# Nanobody variants against a DUF1934 domain-containing protein

The target is a DUF1934 domain-containing protein from Pseudomonas gingeri.

Target sequence: MSDVKNSKYEKSAPKAEGIMHGVIENRFIVDEKNFRADSVFRDARGTRITGVMLEGGIRHSVSFTLGNEHLPPGEYEFPGDKIGNIYYMVVMPAFPELIYKAERAKLTIRENTSKPYISGDLIFDTETLDSFHYQVRINIFEITGED

Starting nanobody sequence: EVQLQASGGGLVQAGGSLRLSCAASGRLSSNNIDAWFRQAPGKEREFVTAILVSDGSTSYTDSVKGRFTISRDNAKNTVYLEMNSLKPEDTAVYYCATLEYRTITPDAWEPIKMYWGQGTQVTVSS

In silico complex, binder last:
């Protein structure tokens, strides 16, 4: 079980730090929300990247997984075999997670080094709920460390 | 196909109370979350409260806890929002919504369909 939330933040040495900023567009209510992660996470295998923003009592998360922690700089598309598990997640207090899976995505990796450090951008469209879906545009992520 | 009709809004003095109703017509499953959102002029639509159709569990945003109560009449397919101790800051158009989901795991659900009702205006005067 991958732990994107809390087991990596206990007493250990330096944890993943950085930024993940972008925009989440909700077509149904014709509204855009700025996404500015309050915290970022990169798992111990170096493959799962997550940003988390808390706003108005709601937790918003954007996550994606590299097929290989050493994936070189370049552009990668989903569906495909180099990236996956791409989603936007919403958690209302006391309720289970609502997961909006990507239907199509493009990840750009600008740097991915063994310090570790990864940077790039991500855009994806979630699977459609009838007349409702999100387009998530992460203009920049820059993450140092691993949890 | 689900259609939602919100009603019960109006003008009330600060400290007063209102009860909103949201009647659903059409097919609903037990895997639905009924919710109220609100939108004040010039602001984003924000979450207010939700109730699980399956077991009646509730969730509230912090600013309304203790003042607002969500409930559901399953026989009528109607959700209610009782609003007490109203403040001018509660002035907004209130929207009901229902979200159909499927279970991936007990802790993670996948949204399938979301339906919105037309809003009902609540105005709280000082």
């Amino acid at each position: 079980m991958s732990d994107v939330k809390n087991s990596k933040y206990e007493k250990s040495a330096p944890k993943a730090e950085g930024i993940m900023h972008g925009v989440i567009e909700n077509r149904f209510i014709v509204d855009e929300k700025n996404f500015r992660a309050d915290s970022v996470f990169r798992d111990a295998r170096g493959t799962r990247i997550t940003g988390v923003m808390l706003e108005g009592g709601i937790r918003h998360s954007v996550s994606f997984t590299l097929g290989n922690e050493h994936l070189p700089p370049g552009e990668y598309e989903f569906p495909g075999d180099k990236i996956g598990n791409i989603y936007y997640m919403v958690v209302m207090p006391a309720f289970p997670e609502l997961i909006y899976k990507a239907e199509r995505a493009k990840l750009t990796i600008r740097e991915n080094t063994s310090k570790p450090y990864i940077s790039g951008d991500l855009i994806f469209d979630t699977e459609t709920l009838d007349s409702f879906h999100y387009q998530v545009r992460i203009n920049i992520f820059e993450i140092t460390g691993e949890d | 196909e689900v259609q939602l009709q919100a009603s019960g809004g109006g003008l009330v003095q600060a400290g007063g109370s209102l009860r909103l109703s949201c009647a659903a017509s059409g097919r609903l499953s037990s895997n639905n979350i009924d919710a109220w959102f609100r939108q004040a002029p010039g602001k984003e639509r924000e979450f207010v409260t939700a109730i699980l159709v399956s077991d009646g569990s509730t969730s509230y945003t912090d600013s309304v806890k203790g003042r607002f109560t969500i409930s559901r009449d399953n026989a009528k397919n109607t959700v209610y929002l009782e609003m007490n101790s109203l403040k001018p800051e509660d002035t907004a158009v209130y929207y009901c919504a229902t979200l159909e989901y499927r279970t991936i795991t007990p802790d993670a659900w996948e949204p399938i369909k979301m339906y919105w009702g037309q809003g009902t205006q609540v105005t709280v005067s000082s």

All structures and outcomes here are computed predictions, not experimental measurements.

## L to H at position 52

True or false: this change in the binder's CDR2 weakens predicted binding.

Prediction: True, it is weaker, and the starting design remains the reference. Binder L52 rests against target F95, whereas the histidine variant finds no reliable placement. A polar ring probably suits this hydrophobic spot less well than leucine.

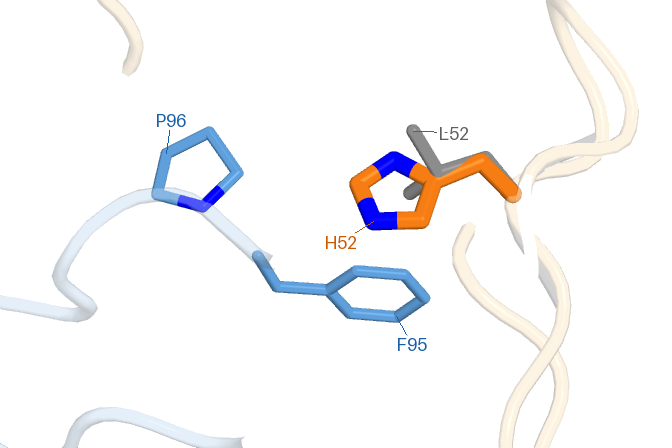
L to H at position 52, overlaid on the reference pose near target F95 and P96, with the old side chain gray, the new one orange and target residues blue. Here and below, any dashes link polar atoms that lie close in one sampled model; the discussion ignores those that don't recur across predictions.

## W to R at position 109

In which direction does this CDR3 change push predicted binding?

Prediction: Downward, so the reference stands. Binder W109 lies against target P96 and L98, while its backbone hydrogen-bonds to that of target E97 and I99. With arginine, the model cannot settle on a complex. The likely problem is a charge placed on a nonpolar patch.

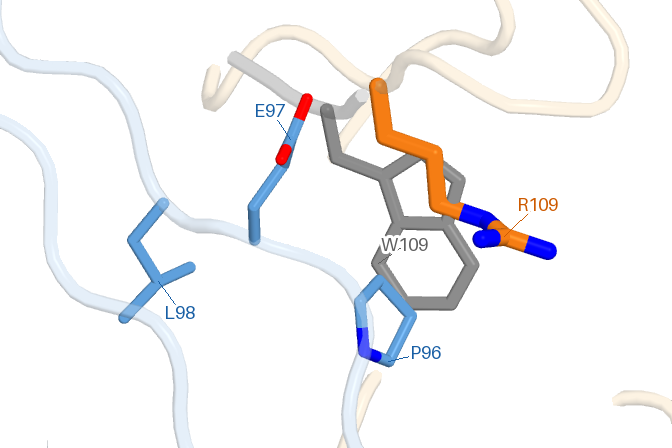
W to R at position 109, with target P96, E97 and L98.

## S to R at position 57

Would swapping the reference for this CDR2 variant improve predicted binding?

Prediction: Yes, by a large margin, and it becomes the reference. Serine only grazes target F95, but arginine lies against A94 and F95 and hydrogen-bonds to the A94 backbone. Its long, flexible side chain plausibly reaches this target loop better. Binder E44 also gains contacts with target K33 and N34, although binder L52, P111 and K113 lose some packing.

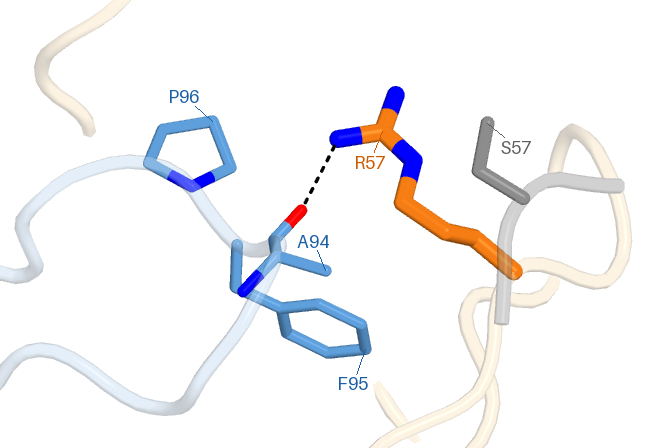
S to R at position 57, with target A94, F95 and P96.

## L to I at position 99, A to L at 108, I to L at 112

What binding outcome is expected from these CDR3 changes?

Prediction: Likely improved, and all three carry forward into the new reference. Binder L108 packs against target E97 and I99, which alanine hardly reaches. Binder position 99 loses its contact with target L98, and position 112 stays peripheral. The added packing at 108 is a plausible source of the gain, but no variant isolates it.

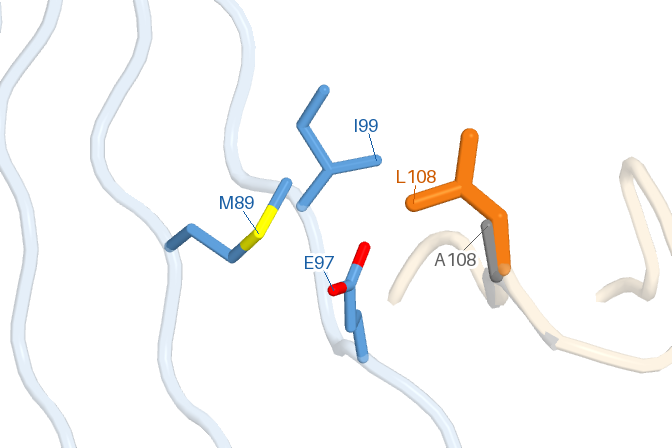
A to L at position 108, with target M89, E97 and I99.

## E to Q at position 110

True or false: this CDR3 change makes the nanobody a weaker predicted binder.

Prediction: False; binding barely shifts, and the reference stays. Binder E110 only brushes target I99, K101 and T128. Neutral glutamine adds a hydrogen bond to target E127, while binder R57 loses its bond to target A94. The two effects may cancel, or both may be minor.

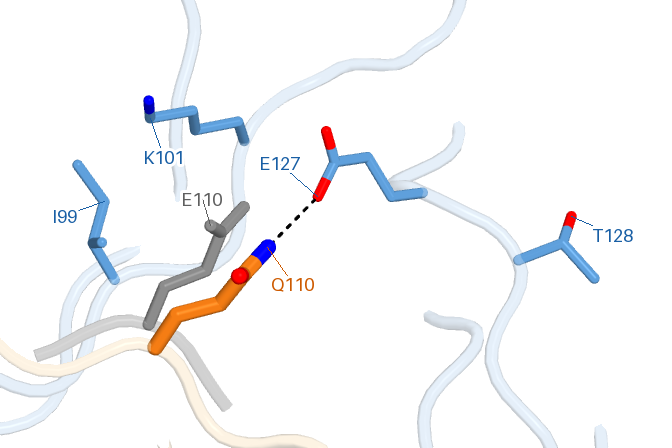
E to Q at position 110, with target I99, K101, E127 and T128.

## M to Y at position 114

Which way does this CDR3 change move modelled binding?

Prediction: Downward, so methionine stays. Binder M114 packs against target F132. Tyrosine keeps that contact and adds packing and a hydrogen bond with target Y100, so the local contacts do not explain the decline. The cost may lie elsewhere: binder I33 loses target M92, and binder E110 approaches the similarly charged target E127.

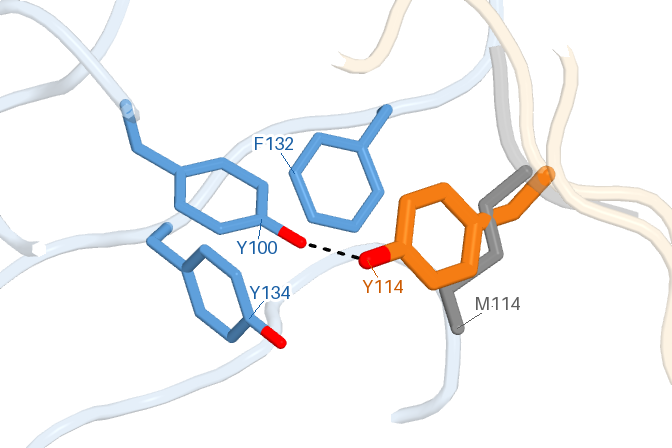
M to Y at position 114, with target Y100, F132 and Y134.

## L to M at position 112

Would adopting this CDR3 variant improve expected binding?

Prediction: No, it is a lateral move, and the reference is kept. Binder L112 skims target T128, L129, S131 and F132, while methionine skims only F132. Binder K113 gains packing against target D130. Trading one loosely engaged hydrophobic side chain for another appears to matter little.

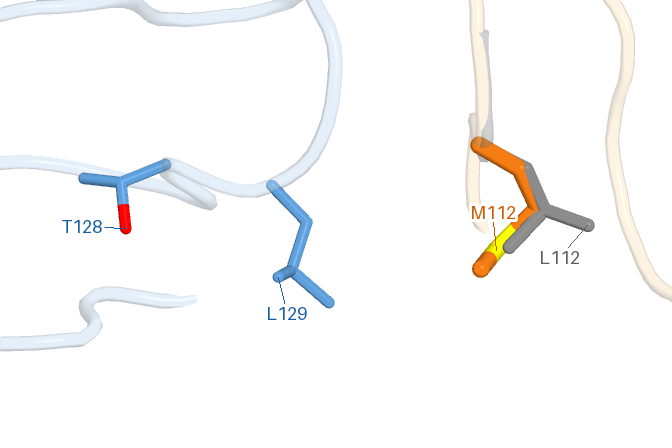
L to M at position 112, with target T128 and L129.

## E to G at position 110

How is this variant expected to bind relative to the reference?

Prediction: Likely much impaired, so it is set aside. Binder E110 makes only glancing contacts, and glycine retains one with target I99, a difference too small to explain the drop. Glycine's flexibility may loosen the neighbouring binder backbone, which pairs with the target strand at E97 and I99.

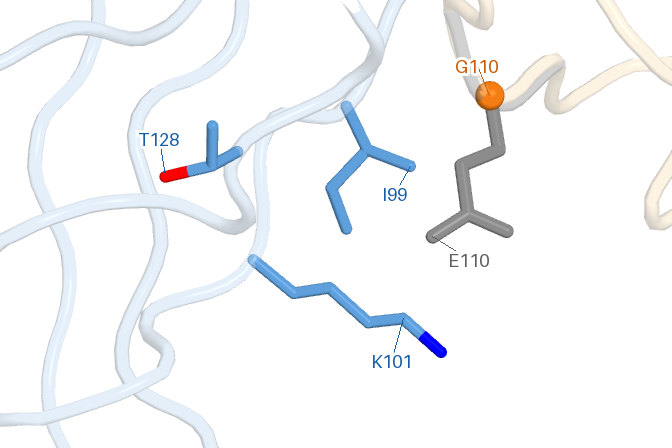
E to G at position 110, with target I99, K101 and T128.

## I to V at position 33, L to Y at 108, M to Y at 114

True or false: together, these changes weaken computed binding.

Prediction: True, and greatly; the reference holds. Binder I33, in CDR1, contacts target M92, F95 and L98. Binder L108 meets target E97 and I99, and binder M114 meets target F132. The variant has no dependable pose to compare. Tyrosine at 114 is already unfavorable alone, and a shorter residue at 33 or a bulkier one at 108 may add to the cost.

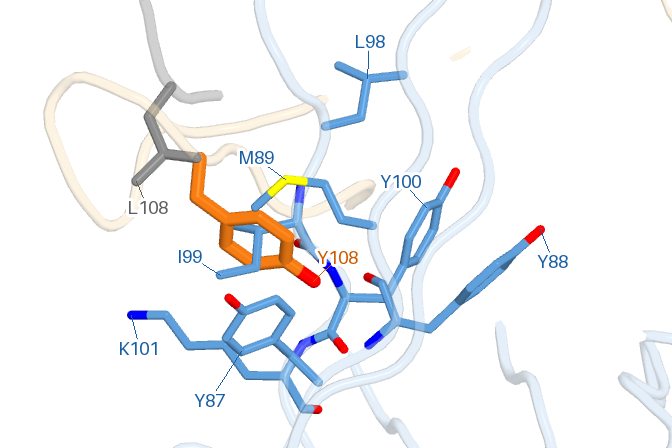
L to Y at position 108, overlaid on the reference pose near target M89, I99 and K101.

## W to L at position 109

In which direction does leucine here push predicted binding?

Prediction: Upward, and this variant becomes the reference. Like tryptophan, leucine packs against target P96 and L98 and keeps the backbone bonds to E97 and I99. Binder L52 and R57 now reach target P96, and binder D62 reaches target G56. In exchange, binder R57 gives up target A94 and F95, and binder I33 loses target M92. A smaller hydrophobic side chain may let the nanobody seat more comfortably.

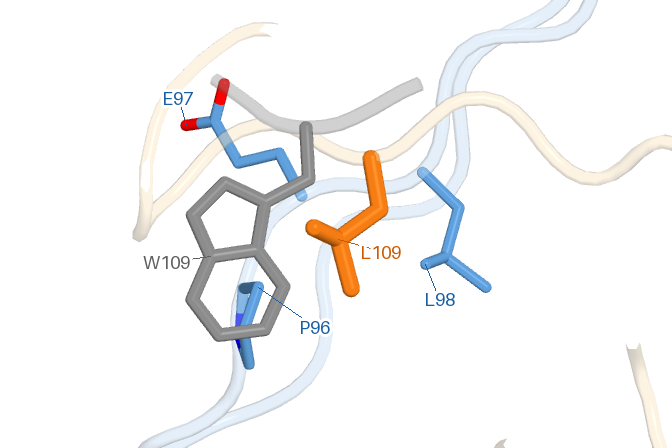
W to L at position 109, with target P96, E97 and L98.

## R to W at position 57, S to Y at 59, M to N at 114

Would replacing the reference with this variant improve modelled binding?

Prediction: No, it is a large setback and is dropped. Binder R57 rests on target P96, while binder S59 sits against target M92 and F95 and hydrogen-bonds to the P93 backbone. Binder M114 is now barely engaged. The variant cannot be placed with confidence. Two large rings may crowd the target loop, though the individual effects are unresolved.

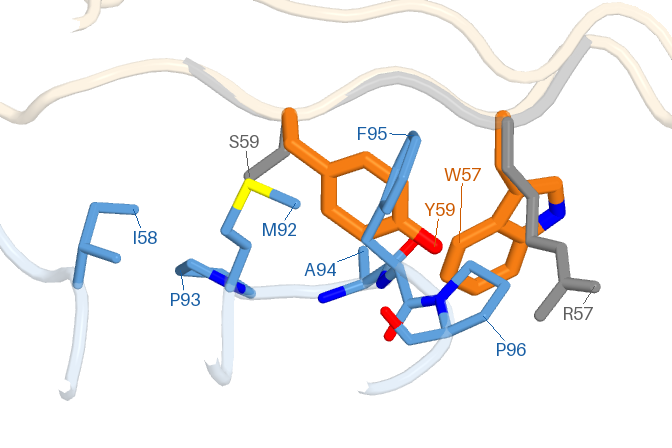
S to Y at position 59 and R to W at 57, overlaid on the reference pose near target I58 and M92 through P96.

## S to D at position 59, R to K at 102, L to I at 108

What is the expected effect of these changes on binding?

Prediction: Likely much impaired, leaving the reference in place. Binder D59 keeps serine's packing but loses the bond to the target P93 backbone, presumably because aspartate cannot donate a hydrogen bond to a carbonyl. Binder K102 lacks arginine's salt bridge to target E127, and binder I108 retains target I99 but loses E97. Binder framework residues E44 and D62 also lose hydrogen bonds. No single change can be assigned the blame.

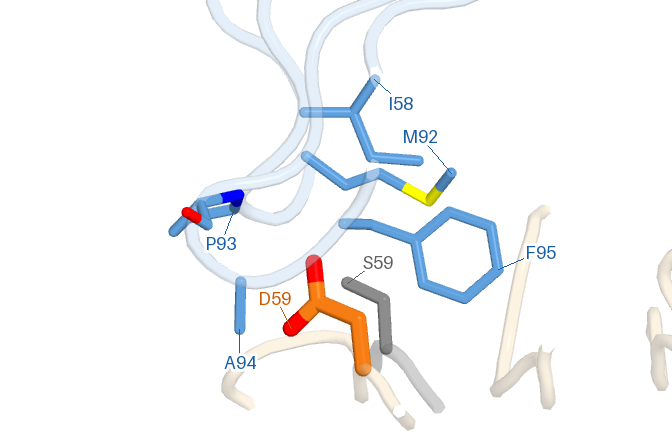
S to D at position 59, with target I58, M92, P93 and F95.

## L to F at position 109, E to T at 110, M to A at 114

True or false: these CDR3 changes lower predicted affinity.

Prediction: True, so none is kept. Binder F109 makes the same contacts as leucine. Binder T110 hydrogen-bonds to the target I99 backbone but lacks the I99 packing and K101 salt bridge that glutamate makes in the current reference. Alanine at 114 loses methionine's faint contacts, and binder K113 loses target L129. The missing salt bridge may contribute, but it is not isolated.

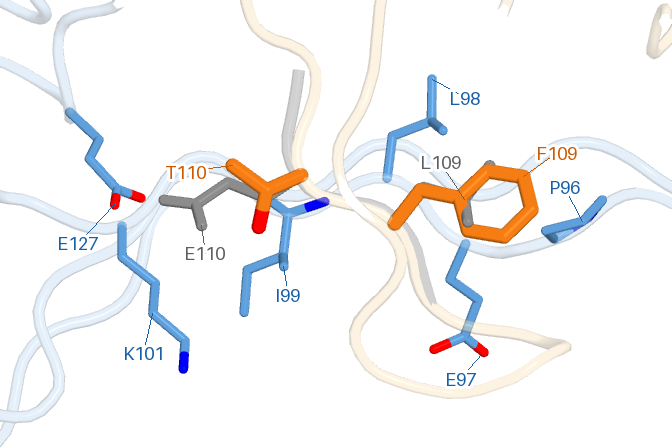
L to F at position 109 and E to T at 110, with target P96 through I99, K101 and E127.

## L to W at position 52, K to V at 113, Y to D at 115

Which way do these changes send computed binding?

Prediction: Sharply downward, and the reference remains. Binder L52 lies against target F95 and P96. Binder K113 packs along target L129, D130 and F132 and forms a salt bridge with D130, while binder Y115 also meets F132. No trustworthy complex emerges for the variant. Crowding at 52, the lost positive charge and a new acid near an acidic target loop are all possible causes.

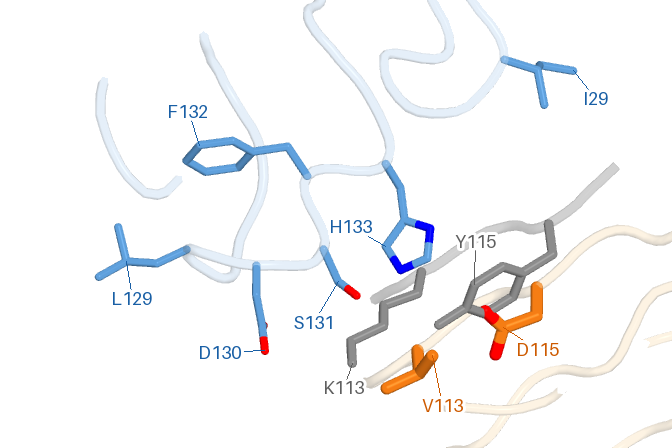
K to V at position 113 and Y to D at 115, with target I29, L129, D130 and F132.

## R to S at position 57, L to W at 109, E to R at 110

Would switching to this variant improve predicted binding?

Prediction: No, it is a major setback and is not adopted. Binder R110 forms a salt bridge with target E127 in place of glutamate's bridge to K101. Binder W109 keeps leucine's contacts, but binder positions 52 and 57 lose target P96, and binder D62 loses target G56. Undoing two favorable changes probably accounts for much of the drop, so the effect of R110 itself is unknown.

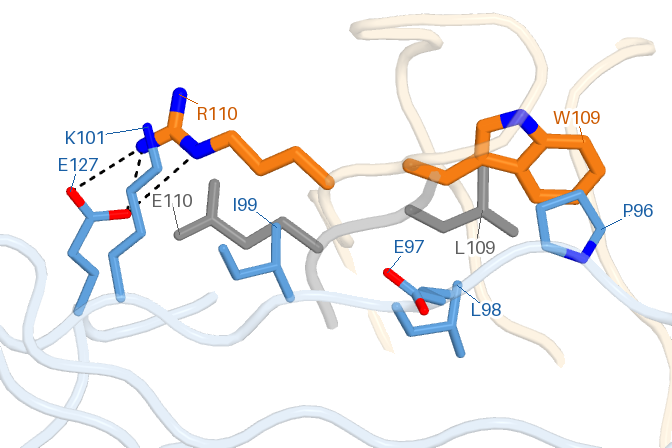
L to W at position 109 and E to R at 110, with target P96 through I99, K101 and E127.

## L to F at position 52, L to N at 108, L to G at 109

How does this variant's expected binding compare with the reference?

Prediction: Likely much impaired, so the leucines stay. Between them they cover target F95 through I99, and the variant yields no convincing pose. Polar asparagine and side-chain-free glycine probably strip away hydrophobic packing, while phenylalanine may fit poorly at 52. These effects cannot be separated.

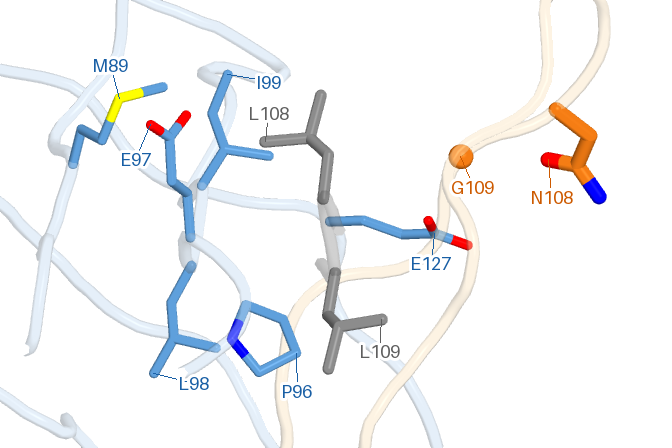
L to G at position 109 and L to N at 108, overlaid on the reference pose near target M89 and P96 through I99.

## The resulting design

The best design carries S to R at position 57, L to I at 99, A to L at 108, W to L at 109 and I to L at 112. It is predicted to bind far better than the start, with a confidently modelled interface.

Final sequence: EVQLQASGGGLVQAGGSLRLSCAASGRLSSNNIDAWFRQAPGKEREFVTAILVSDGRTSYTDSVKGRFTISRDNAKNTVYLEMNSLKPEDTAVYYCATIEYRTITPDLLEPLKMYWGQGTQVTVSS

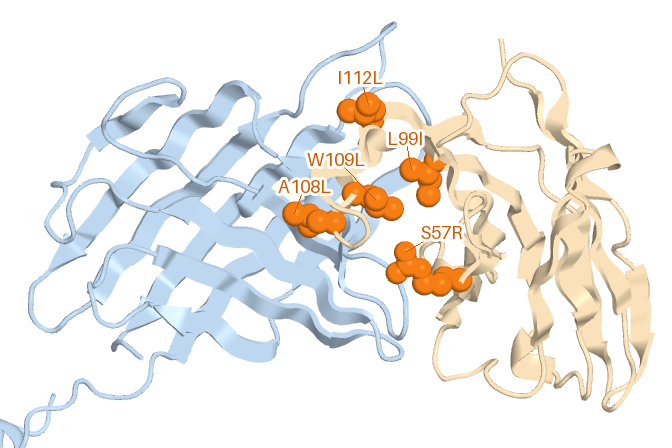
The whole final complex, with the target pale blue, the binder pale orange and side chains that differ from the start as orange spheres.

## What this target wants from a binder

The predictions favor backbone pairing between binder positions 107 and 109 and the target strand at E97 and I99, supported by hydrophobic packing from leucines at 108 and 109. At the target loop from M92 to P96, they favor aliphatic residues at binder positions 33 and 52, a long arginine at 57 and a small hydrogen-bond donor at 59.

Around this core, binder E44, R102, E110 and K113 form modelled salt bridges with target K33, E127, K101 and D130, respectively. Binder F47 covers target I58 and M92, and binder Y115 covers target F132.

Single changes argue against histidine at 52, arginine at 109, glycine at 110 and tyrosine at 114. Combined changes warn, less specifically, against large rings at 52, 57 and 59 and against removing the surrounding salt bridges.